The target is the IIA subunit of a fructose transporter from Enterobacteriaceae, part of the phosphotransferase system (PTS) that couples sugar uptake to phosphorylation. The site combines a largely hydrophobic helix face with neighbouring loops rich in hydrogen-bonding groups. The binder is a nanobody of 126 residues.

Target sequence: MAALTASCIDLNIQGNGAYSVLKQLATMALQNGFITDSHQFLQTLLLREKMHSTGFGSGVAVPHGKSACVKQPFVLFARKAQAIDWKASDGEDVNCWICLGVPQSGEEDQVKIIGTLCRKIIHQDFIHQLQQGDADQVLALLNQTLSS

Starting nanobody: QVQLQESGGGLVQAGGSLRLSCAASERIRGILYIGWFRQGPGKEREFAAAINLSLDFPYYADSVKGRFTISRDNDKNTVYLQMNSLKPDDTAVYYCAAARARRRRSGDDEFPYDYWGQGTQVTVSS

Modelled complex:
């Protein structure tokens, strides 16, 4: 997986529901050249959420999907000023999204990346940096976290 | 409030298998992780495996990856640890632990498992 660049980060996305957030994430993936079809990736993200919420807890969600339209494993980050319901099991609304896409053959990459995030999100310093950091700080944090 | 009860420990021959269970006393609300830690003779307690309950996603320490599988049964408030290909080095007291999600720092604790079981002994003979 290539390192995240500034275009992978958007700290001020808009919208008031899951569909609009996921659509913006799919658009970001297309604009970065990670996927060939934003509608197909959006459907993948929507289907994954319907099976089981990707709310990690503590205001963070991890929308993710495996799709043939994904060229290579990628991660995007989005933040929103007003949190919205993501049906997280801790009952907290979500205002940060770490979006993951992998190719059809990318199951092992998906498991590795989500496992790494699970290990980090238990730590409040990590959450604080995602919620409060500027674009450079968030970018550095995620690249440091995902570099192995 | 949440009480954790381990079971399934015992004596097993190297190469064998055991299945540990961890039952929570009530439905798990606000709990983000349930996992297993272990402490072998003369060693510090170490992480073995956990599941993120919000994502229903298991993850493992390198020392047990590929041999141990963590799973859950929501209807019974029970988390399981299937331990295969056991080695003498797996001998330890195994503790179930649970962690809440935290919205604020509550000090400088970096590993906040809030609830712990009493432990169950696993002994692997050669």

All structures and binding effects described here are computed, not measured. Residues are numbered sequentially along each chain, not by an antibody scheme. Every mutation is in the nanobody, whose binding loops are CDR1, CDR2 and CDR3, and is made on the baseline, the best design so far.

## Design 1

Problem: Leu55 in CDR2 rests against target Thr54 and Phe56. With Leu55 to Gln, is predicted binding better than the baseline's, worse, or the same?

Solution: Worse. The model finds no reliable placement for the variant. A polar amide probably suits this patch less well than leucine's hydrocarbon side chain.

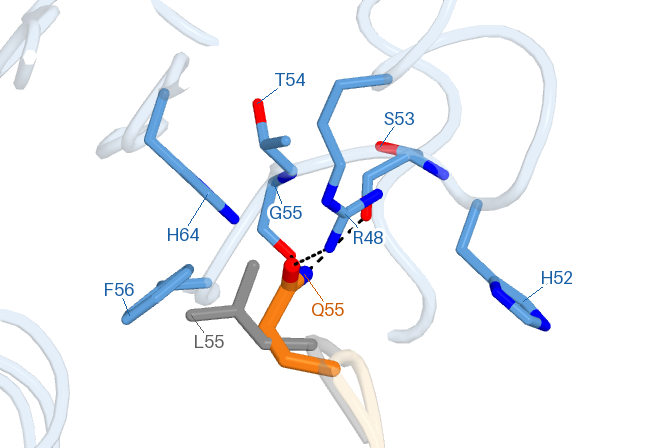
Leu55 to Gln, old side chain gray and new orange, with target residues including Thr54 and Phe56 in blue. In every panel, a dashed line is a polar contact in that particular model; some don't hold up in repeat predictions, and the text doesn't count them.

## Design 2

Problem: Tyr33 in CDR1 touches target Cys118 and Ile122 and hydrogen-bonds to the Cys118 backbone. Arg105 in CDR3 bonds through its backbone to target Gln124. Is binding predicted to improve with Tyr33 to Phe and Arg105 to Tyr?

Solution: No, it worsens, and the binding geometry is uncertain. Phenylalanine lacks tyrosine's hydrogen-bonding hydroxyl, which may matter, but either mutation could be responsible.

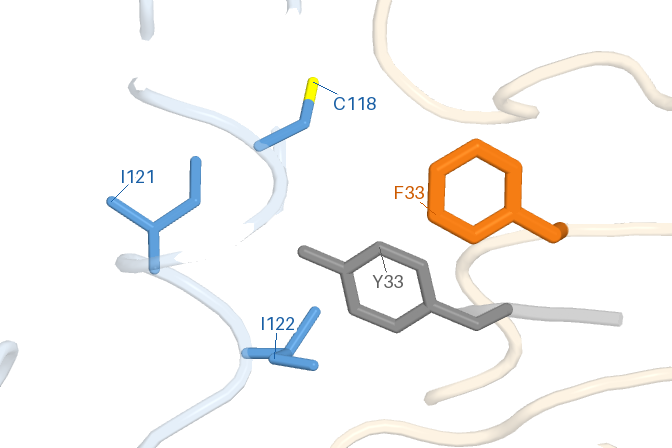
Tyr33 to Phe, with target Cys118, Ile121 and Ile122.

## Design 3

Problem: In CDR3, Arg104 grazes target Gln124, and the Arg105 backbone hydrogen-bonds to it. What is the predicted net effect of Arg104 to Thr and Arg105 to Tyr?

Solution: A net loss in binding, with no dependable structure. Tyr105 has now appeared in two losing designs, which makes it suspect, though neither tests it alone.

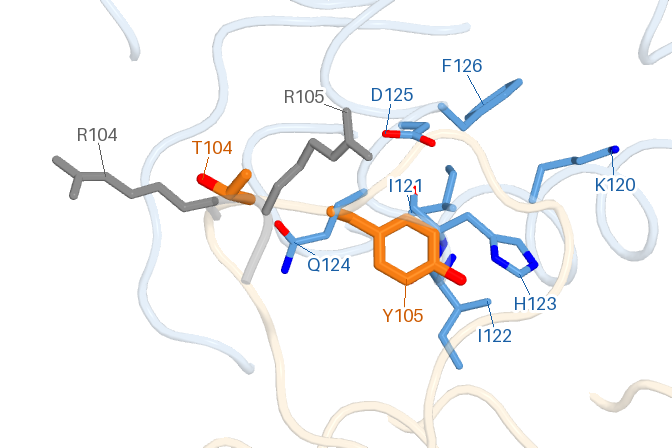
Arg104 to Thr and Arg105 to Tyr, overlaid on the baseline pose near target Ile122, His123 and Gln124.

## Design 4

Problem: In CDR2, Ser54 hydrogen-bonds with target His52 and Gly55 and touches Phe56. Binder Phe57 covers Val111, Ile114, Gly115 and Cys118 on the target helix. Do Ser54 to Gln and Phe57 to Tyr leave predicted binding better, worse, or the same?

Solution: Worse. The new contacts cannot be assigned. Glutamine may be too long for serine's place against the target loop, but the two effects are not separated.

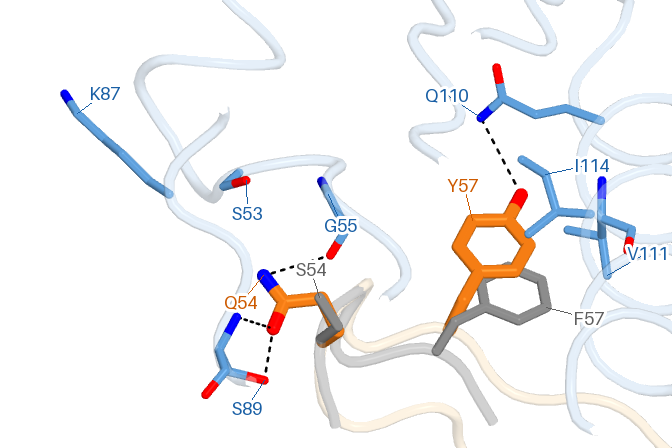
Ser54 to Gln and Phe57 to Tyr, with target Ser53, Gly55, Val111 and Ile114.

## Design 5

Problem: Arg29 in CDR1 has no lasting target contact, and Ala101 in CDR3 brushes target Ser58 and Asp90. Is the nanobody expected to bind better with Arg29 to Gln and Ala101 to Gly?

Solution: Yes, better, and both mutations enter the baseline. Gln29 makes no stable contact either, and Gly101 only brushes target Ser58, so the contacts do not explain the gain.

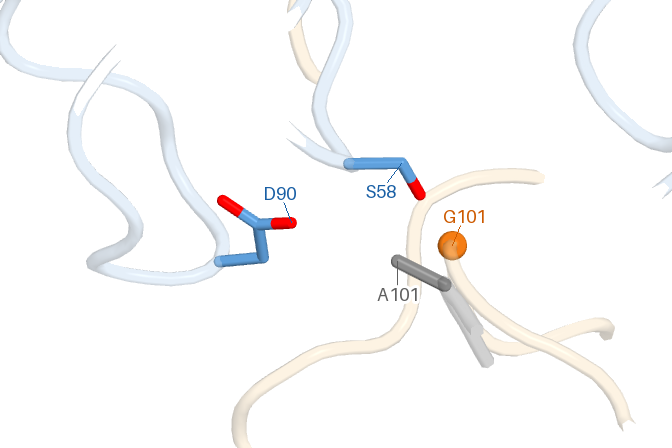
Ala101 to Gly, with target Ser58 and Asp90.

## Design 6

Problem: In CDR1, Leu32 lies against target Gly57 and Asp90, while Tyr33 hydrogen-bonds to target Cys118 and touches Ile122. What is the computed net effect of Leu32 to Trp and Tyr33 to Trp?

Solution: A large net loss in binding. No trustworthy arrangement emerges, perhaps because two bulky indole rings cannot fit side by side here.

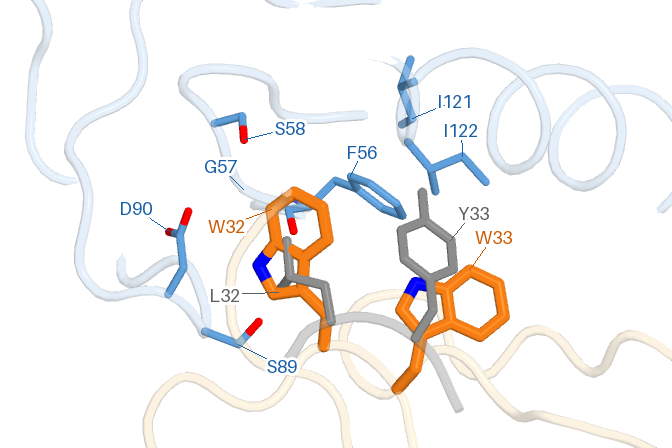
Leu32 to Trp and Tyr33 to Trp, with target Gly57, Asp90 and Ile122.

## Design 7

Problem: Leu32 contacts target Gly57 and Asp90, and Ala99 in CDR3 meets target Ile122. Is modelled binding better, worse, or the same with Leu32 to Phe and Ala99 to Ser?

Solution: Far worse, and the nanobody cannot be placed with confidence. A rigid ring may crowd the target loop, or serine's hydroxyl may be a poor partner for isoleucine.

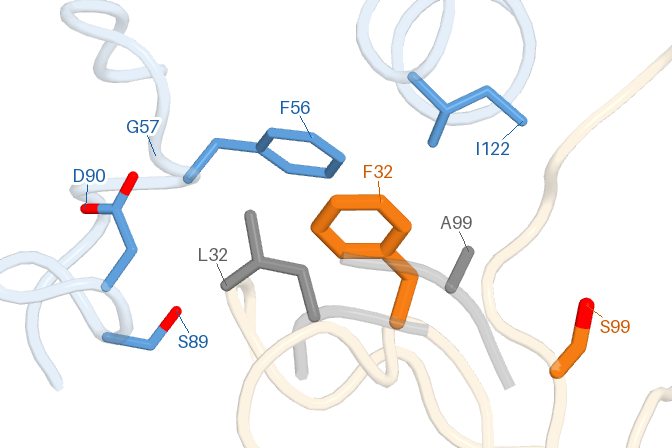
Leu32 to Phe and Ala99 to Ser, with target Gly57, Asp90 and Ile122.

## Design 8

Problem: Ile31 in CDR1 has no consistent target contact, and Arg105 now only skims target Gln124. Does predicted binding improve with Ile31 to Leu and Arg105 to Thr?

Solution: Yes, and both are kept. Leu31 remains unengaged, but Thr105 hydrogen-bonds to target His123, as does the backbone of binder Asp109. Binder Ser54 gains a bond to target Ser89, and binder Asp56 meets target His52. A short polar side chain at 105 may help the loops settle, although Leu31 could contribute.

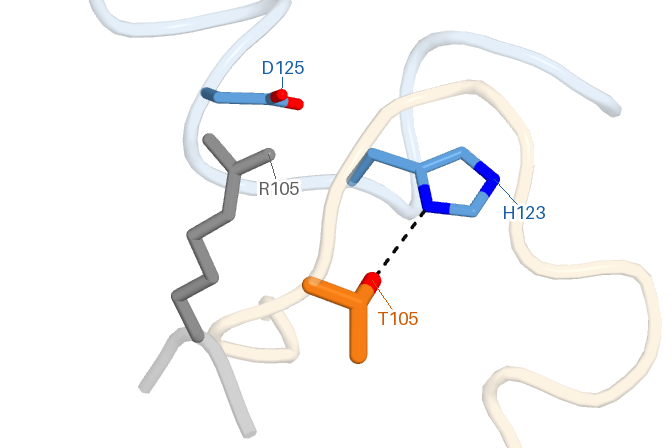
Arg105 to Thr, with target His123 and Asp125.

## Design 9

Problem: Ile28 in CDR1 lacks a steady partner, Phe57 touches target Val111 and Ile114, and Pro112 in CDR3 rests on target Ile122 and His123. What net effect is predicted for Ile28 to Leu, Phe57 to Tyr and Pro112 to Ser?

Solution: A net gain in binding, and all three carry forward. The nanobody shifts: Tyr57 covers target Ile114, Gly115 and Cys118, Leu28 grazes target His52, and Ser112 disengages. Binder Gln29 and Leu31 gain hydrogen bonds to target Met51 and His52, respectively. Binder Tyr33 loses its bond to target Cys118 and its packing against Ile122, and framework Phe47 leaves target Arg119.

The new CDR1 contacts plausibly outweigh these losses. Tyr57 was also in losing Design 4, so its merit cannot be judged apart from its companions.

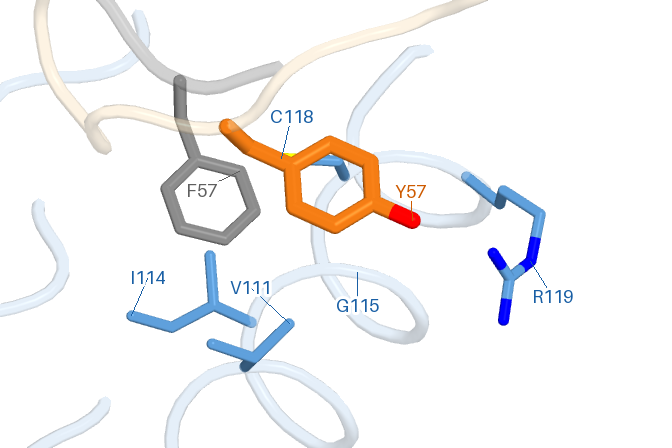
Phe57 to Tyr, with target Ile114, Gly115 and Cys118.

## Design 10

Problem: Leu31 and CDR2's Leu53 both make backbone hydrogen bonds to target His52, which Leu53 also leans on. Arg104 bonds to target Ser58 and touches Gln124. With Leu31 to Gln, Leu53 to Tyr and Arg104 to Ser, is predicted binding better, worse, or the same?

Solution: Far worse, with no reliable complex to inspect. Serine probably cannot match arginine's reach, and the other mutations may disturb the fit around target His52.

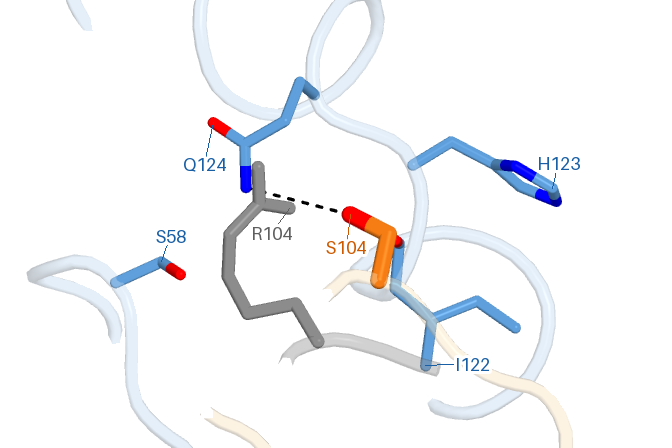
Arg104 to Ser, with target Ser58, Ile122, His123 and Gln124.

## Design 11

Problem: Thr105 in CDR3 now makes only glancing contact with target Ile122. Is better binding predicted with Thr105 to Ser?

Solution: Yes, better, and Ser105 joins the baseline. Its own contact stays marginal, but binder Arg104 now presses against target Ile122. Removing threonine's methyl group may give this neighbour room to settle.

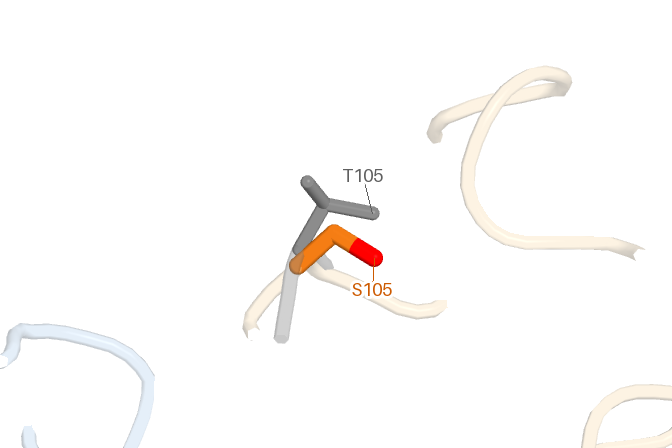
Thr105 to Ser, with no target residue near enough to draw.

## Design 12

Problem: Ser54 hydrogen-bonds to the backbones of target Ser53 and Gly55, touches target Thr54, and bonds through its own backbone to target Arg48. Ile34 in CDR1 and Asp109 in CDR3 have no stable contacts. What is the modelled net effect of Ile34 to Met, Ser54 to Ala and Asp109 to Lys?

Solution: A net gain in binding, so all three are retained. Ala54 keeps only the contacts with target Arg48 and Thr54, while Met34 and Lys109 gain none. The hydroxyl seems dispensable, perhaps because its bonds barely repay the cost of shedding water, but the contacts leave the gain unexplained.

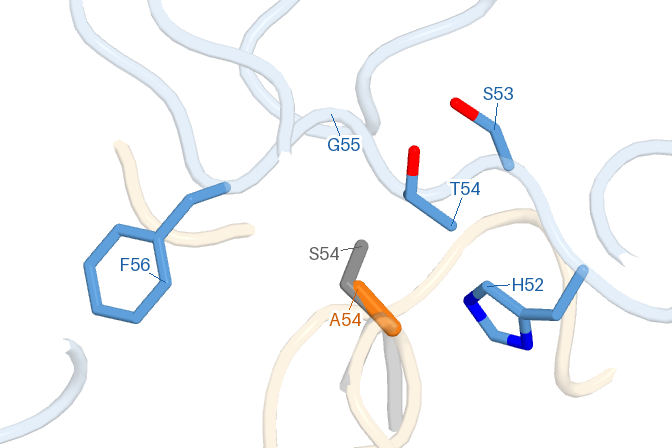
Ser54 to Ala, with target Ser53, Thr54 and Gly55.

## Design 13

Problem: Gln29 hydrogen-bonds to the target Met51 backbone and lies against His52. The backbone of Arg100 in CDR3 bonds to target Ser89 and Asp90. Do Gln29 to Asn and Arg100 to Tyr make computed binding better, worse, or the same?

Solution: Far worse, and the geometry is unresolved. Asparagine, one carbon shorter, may fall short of target Met51, and tyrosine may distort the CDR3 backbone.

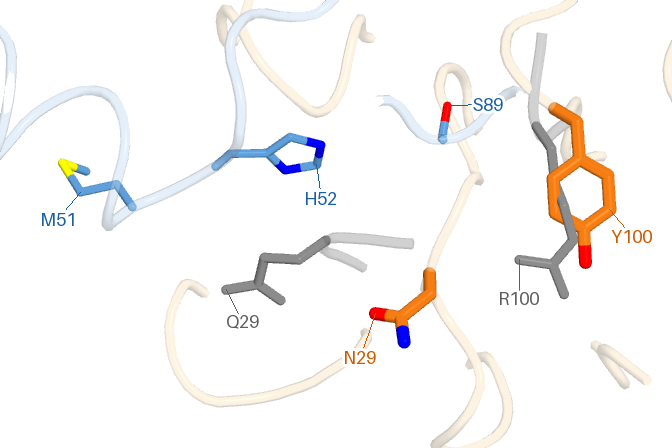
Gln29 to Asn and Arg100 to Tyr, overlaid on the baseline pose near target Met51, His52 and Ser89.

## Design 14

Problem: In CDR1, Gly30 skims target Ser89 and the Leu31 backbone bonds to target His52. Ser106 in CDR3 grazes target Ile122. Is binding expected to improve with Gly30 to Ser, Leu31 to Phe and Ser106 to Tyr?

Solution: No, it is far worse. Ser30 and Phe31 preserve the old contacts, and Tyr106 sits more fully on target Ile122, so the contacts offer no explanation. CDR1 may need glycine's flexibility.

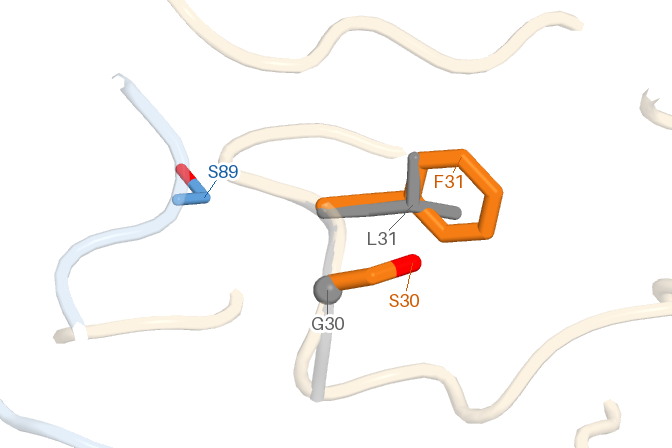
Gly30 to Ser and Leu31 to Phe, with target Ser89.

## Design 15

Problem: Tyr33 lightly touches target Phe56 and Ile122, and Asn52 in CDR2 brushes target Phe56 and Cys118. Leu55 nestles among target Thr54, Phe56, Val62, Ile114 and Cys118. What is the predicted net effect of Tyr33 to Gln, Asn52 to Phe and Leu55 to Val?

Solution: A large net loss in binding. Gln33 disengages, while Phe52 covers target Phe56, Cys118 and Ile122. Val55 meets target Val62, His64 and Ile114. Binder Gln29 and Leu31 lose their hydrogen bonds, and Tyr57 leaves target Cys118. Valine may underfill the pocket, or the added ring may displace its neighbours.

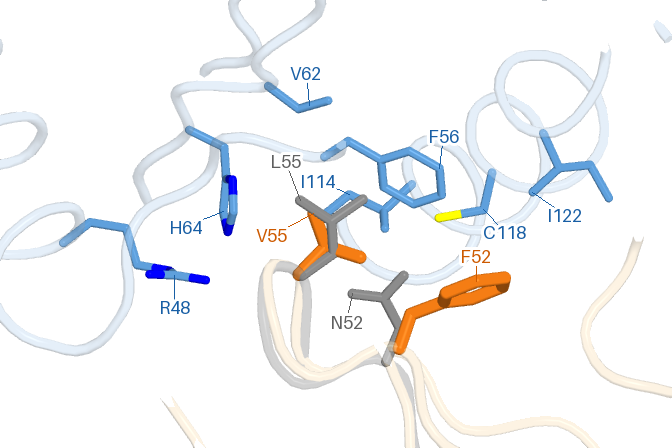
Asn52 to Phe and Leu55 to Val, with target Phe56, Val62, Ile114 and Cys118.

## Design 16

Problem: Gln29 engages target Met51 and His52. Tyr33 grazes target Phe56 and Ile122, and Ser105 also grazes the latter. Is predicted binding better, worse, or the same with Gln29 to Ser, Tyr33 to Phe and Ser105 to Tyr?

Solution: Far worse. Ser29 only brushes target His52, Lys87 and Ser89, Phe33 has no lasting contact, and Tyr105 adds none. The missing bond to target Met51 is a plausible cause, consistent with Design 13, but the other two mutations also lost together in Design 2.

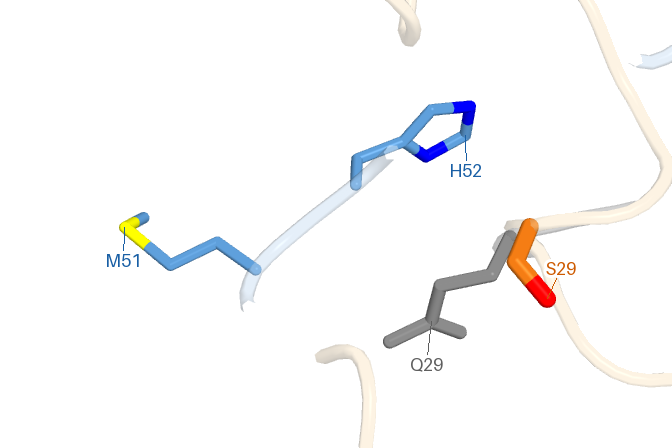
Gln29 to Ser, with target Met51 and His52.

## Design 17

Problem: Gly30 skims target Ser89, and Ser105 skims target Ile122. Leu32 rests on target Phe56 and makes a backbone hydrogen bond to Ser89. Does modelled binding improve with Gly30 to Leu, Leu32 to Val and Ser105 to His?

Solution: No, it is far worse. Leu30 finds no partner, Val32 keeps target Phe56 but loses the hydrogen bond, and His105 stays peripheral. Binder Ala54 parts from target Thr54, and binder Leu55 from target Phe56 and Ile114, suggesting that changes in other loops can unseat CDR2.

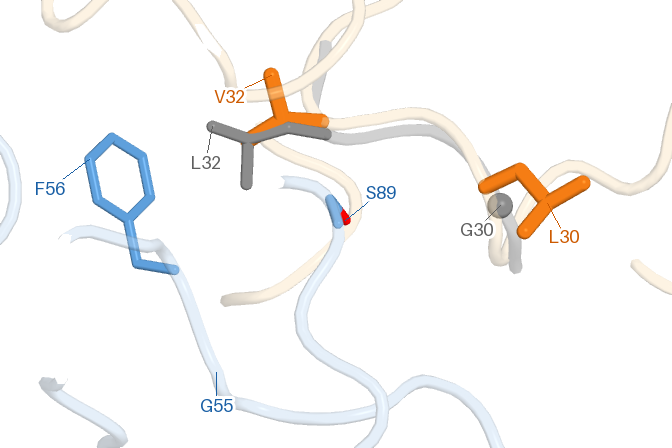
Gly30 to Leu and Leu32 to Val, with target Gly55, Phe56 and Ser89.

## What the target favors

Design 12 is the best overall, with far better predicted binding than the start and a confidently modelled interface. It accumulates the mutations of Designs 5, 8, 9, 11 and 12.

Final nanobody: QVQLQESGGGLVQAGGSLRLSCAASERLQGLLYMGWFRQGPGKEREFAAAINLALDYPYYADSVKGRFTISRDNDKNTVYLQMNSLKPDDTAVYYCAAARGRRRSSGDKEFSYDYWGQGTQVTVSS

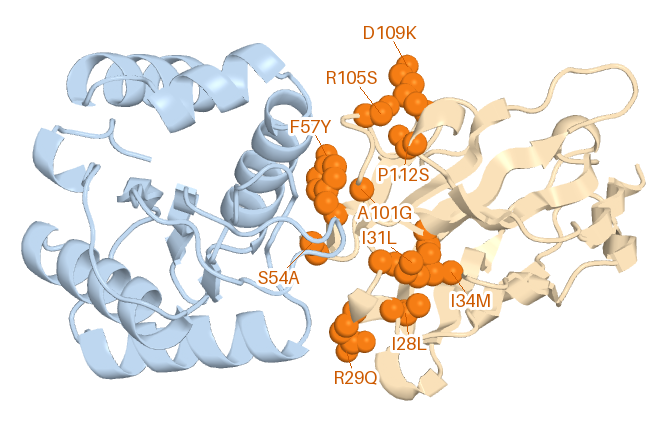
The final complex, target pale blue and nanobody pale orange, with side chains that differ from the start as orange spheres.

The predictions favor a hydrophobic centre: binder Leu55 between target Phe56, Val62 and the helix, an aromatic Tyr57 along that helix, Leu32 on target Phe56, and a small residue at binder position 54.

Around it, they favor hydrogen bonds to the target's loops and helix ends. Binder Gln29 supplies an amide long enough to reach target Met51, while binder Leu31, Leu53 and framework Arg72 hold target His52. In CDR3, Arg100 and Arg102 meet the target loop around Asp90, and the long Arg104 bridges target Ser58 and Gln124, helped by a small serine at binder position 105.

The clearest thing to avoid is a polar replacement such as glutamine for binder Leu55. The predictions also disfavor rings at binder position 105, shortening Gln29, and replacing Gly30, Leu32 or Tyr33, although these warnings rest on mutations made in combination.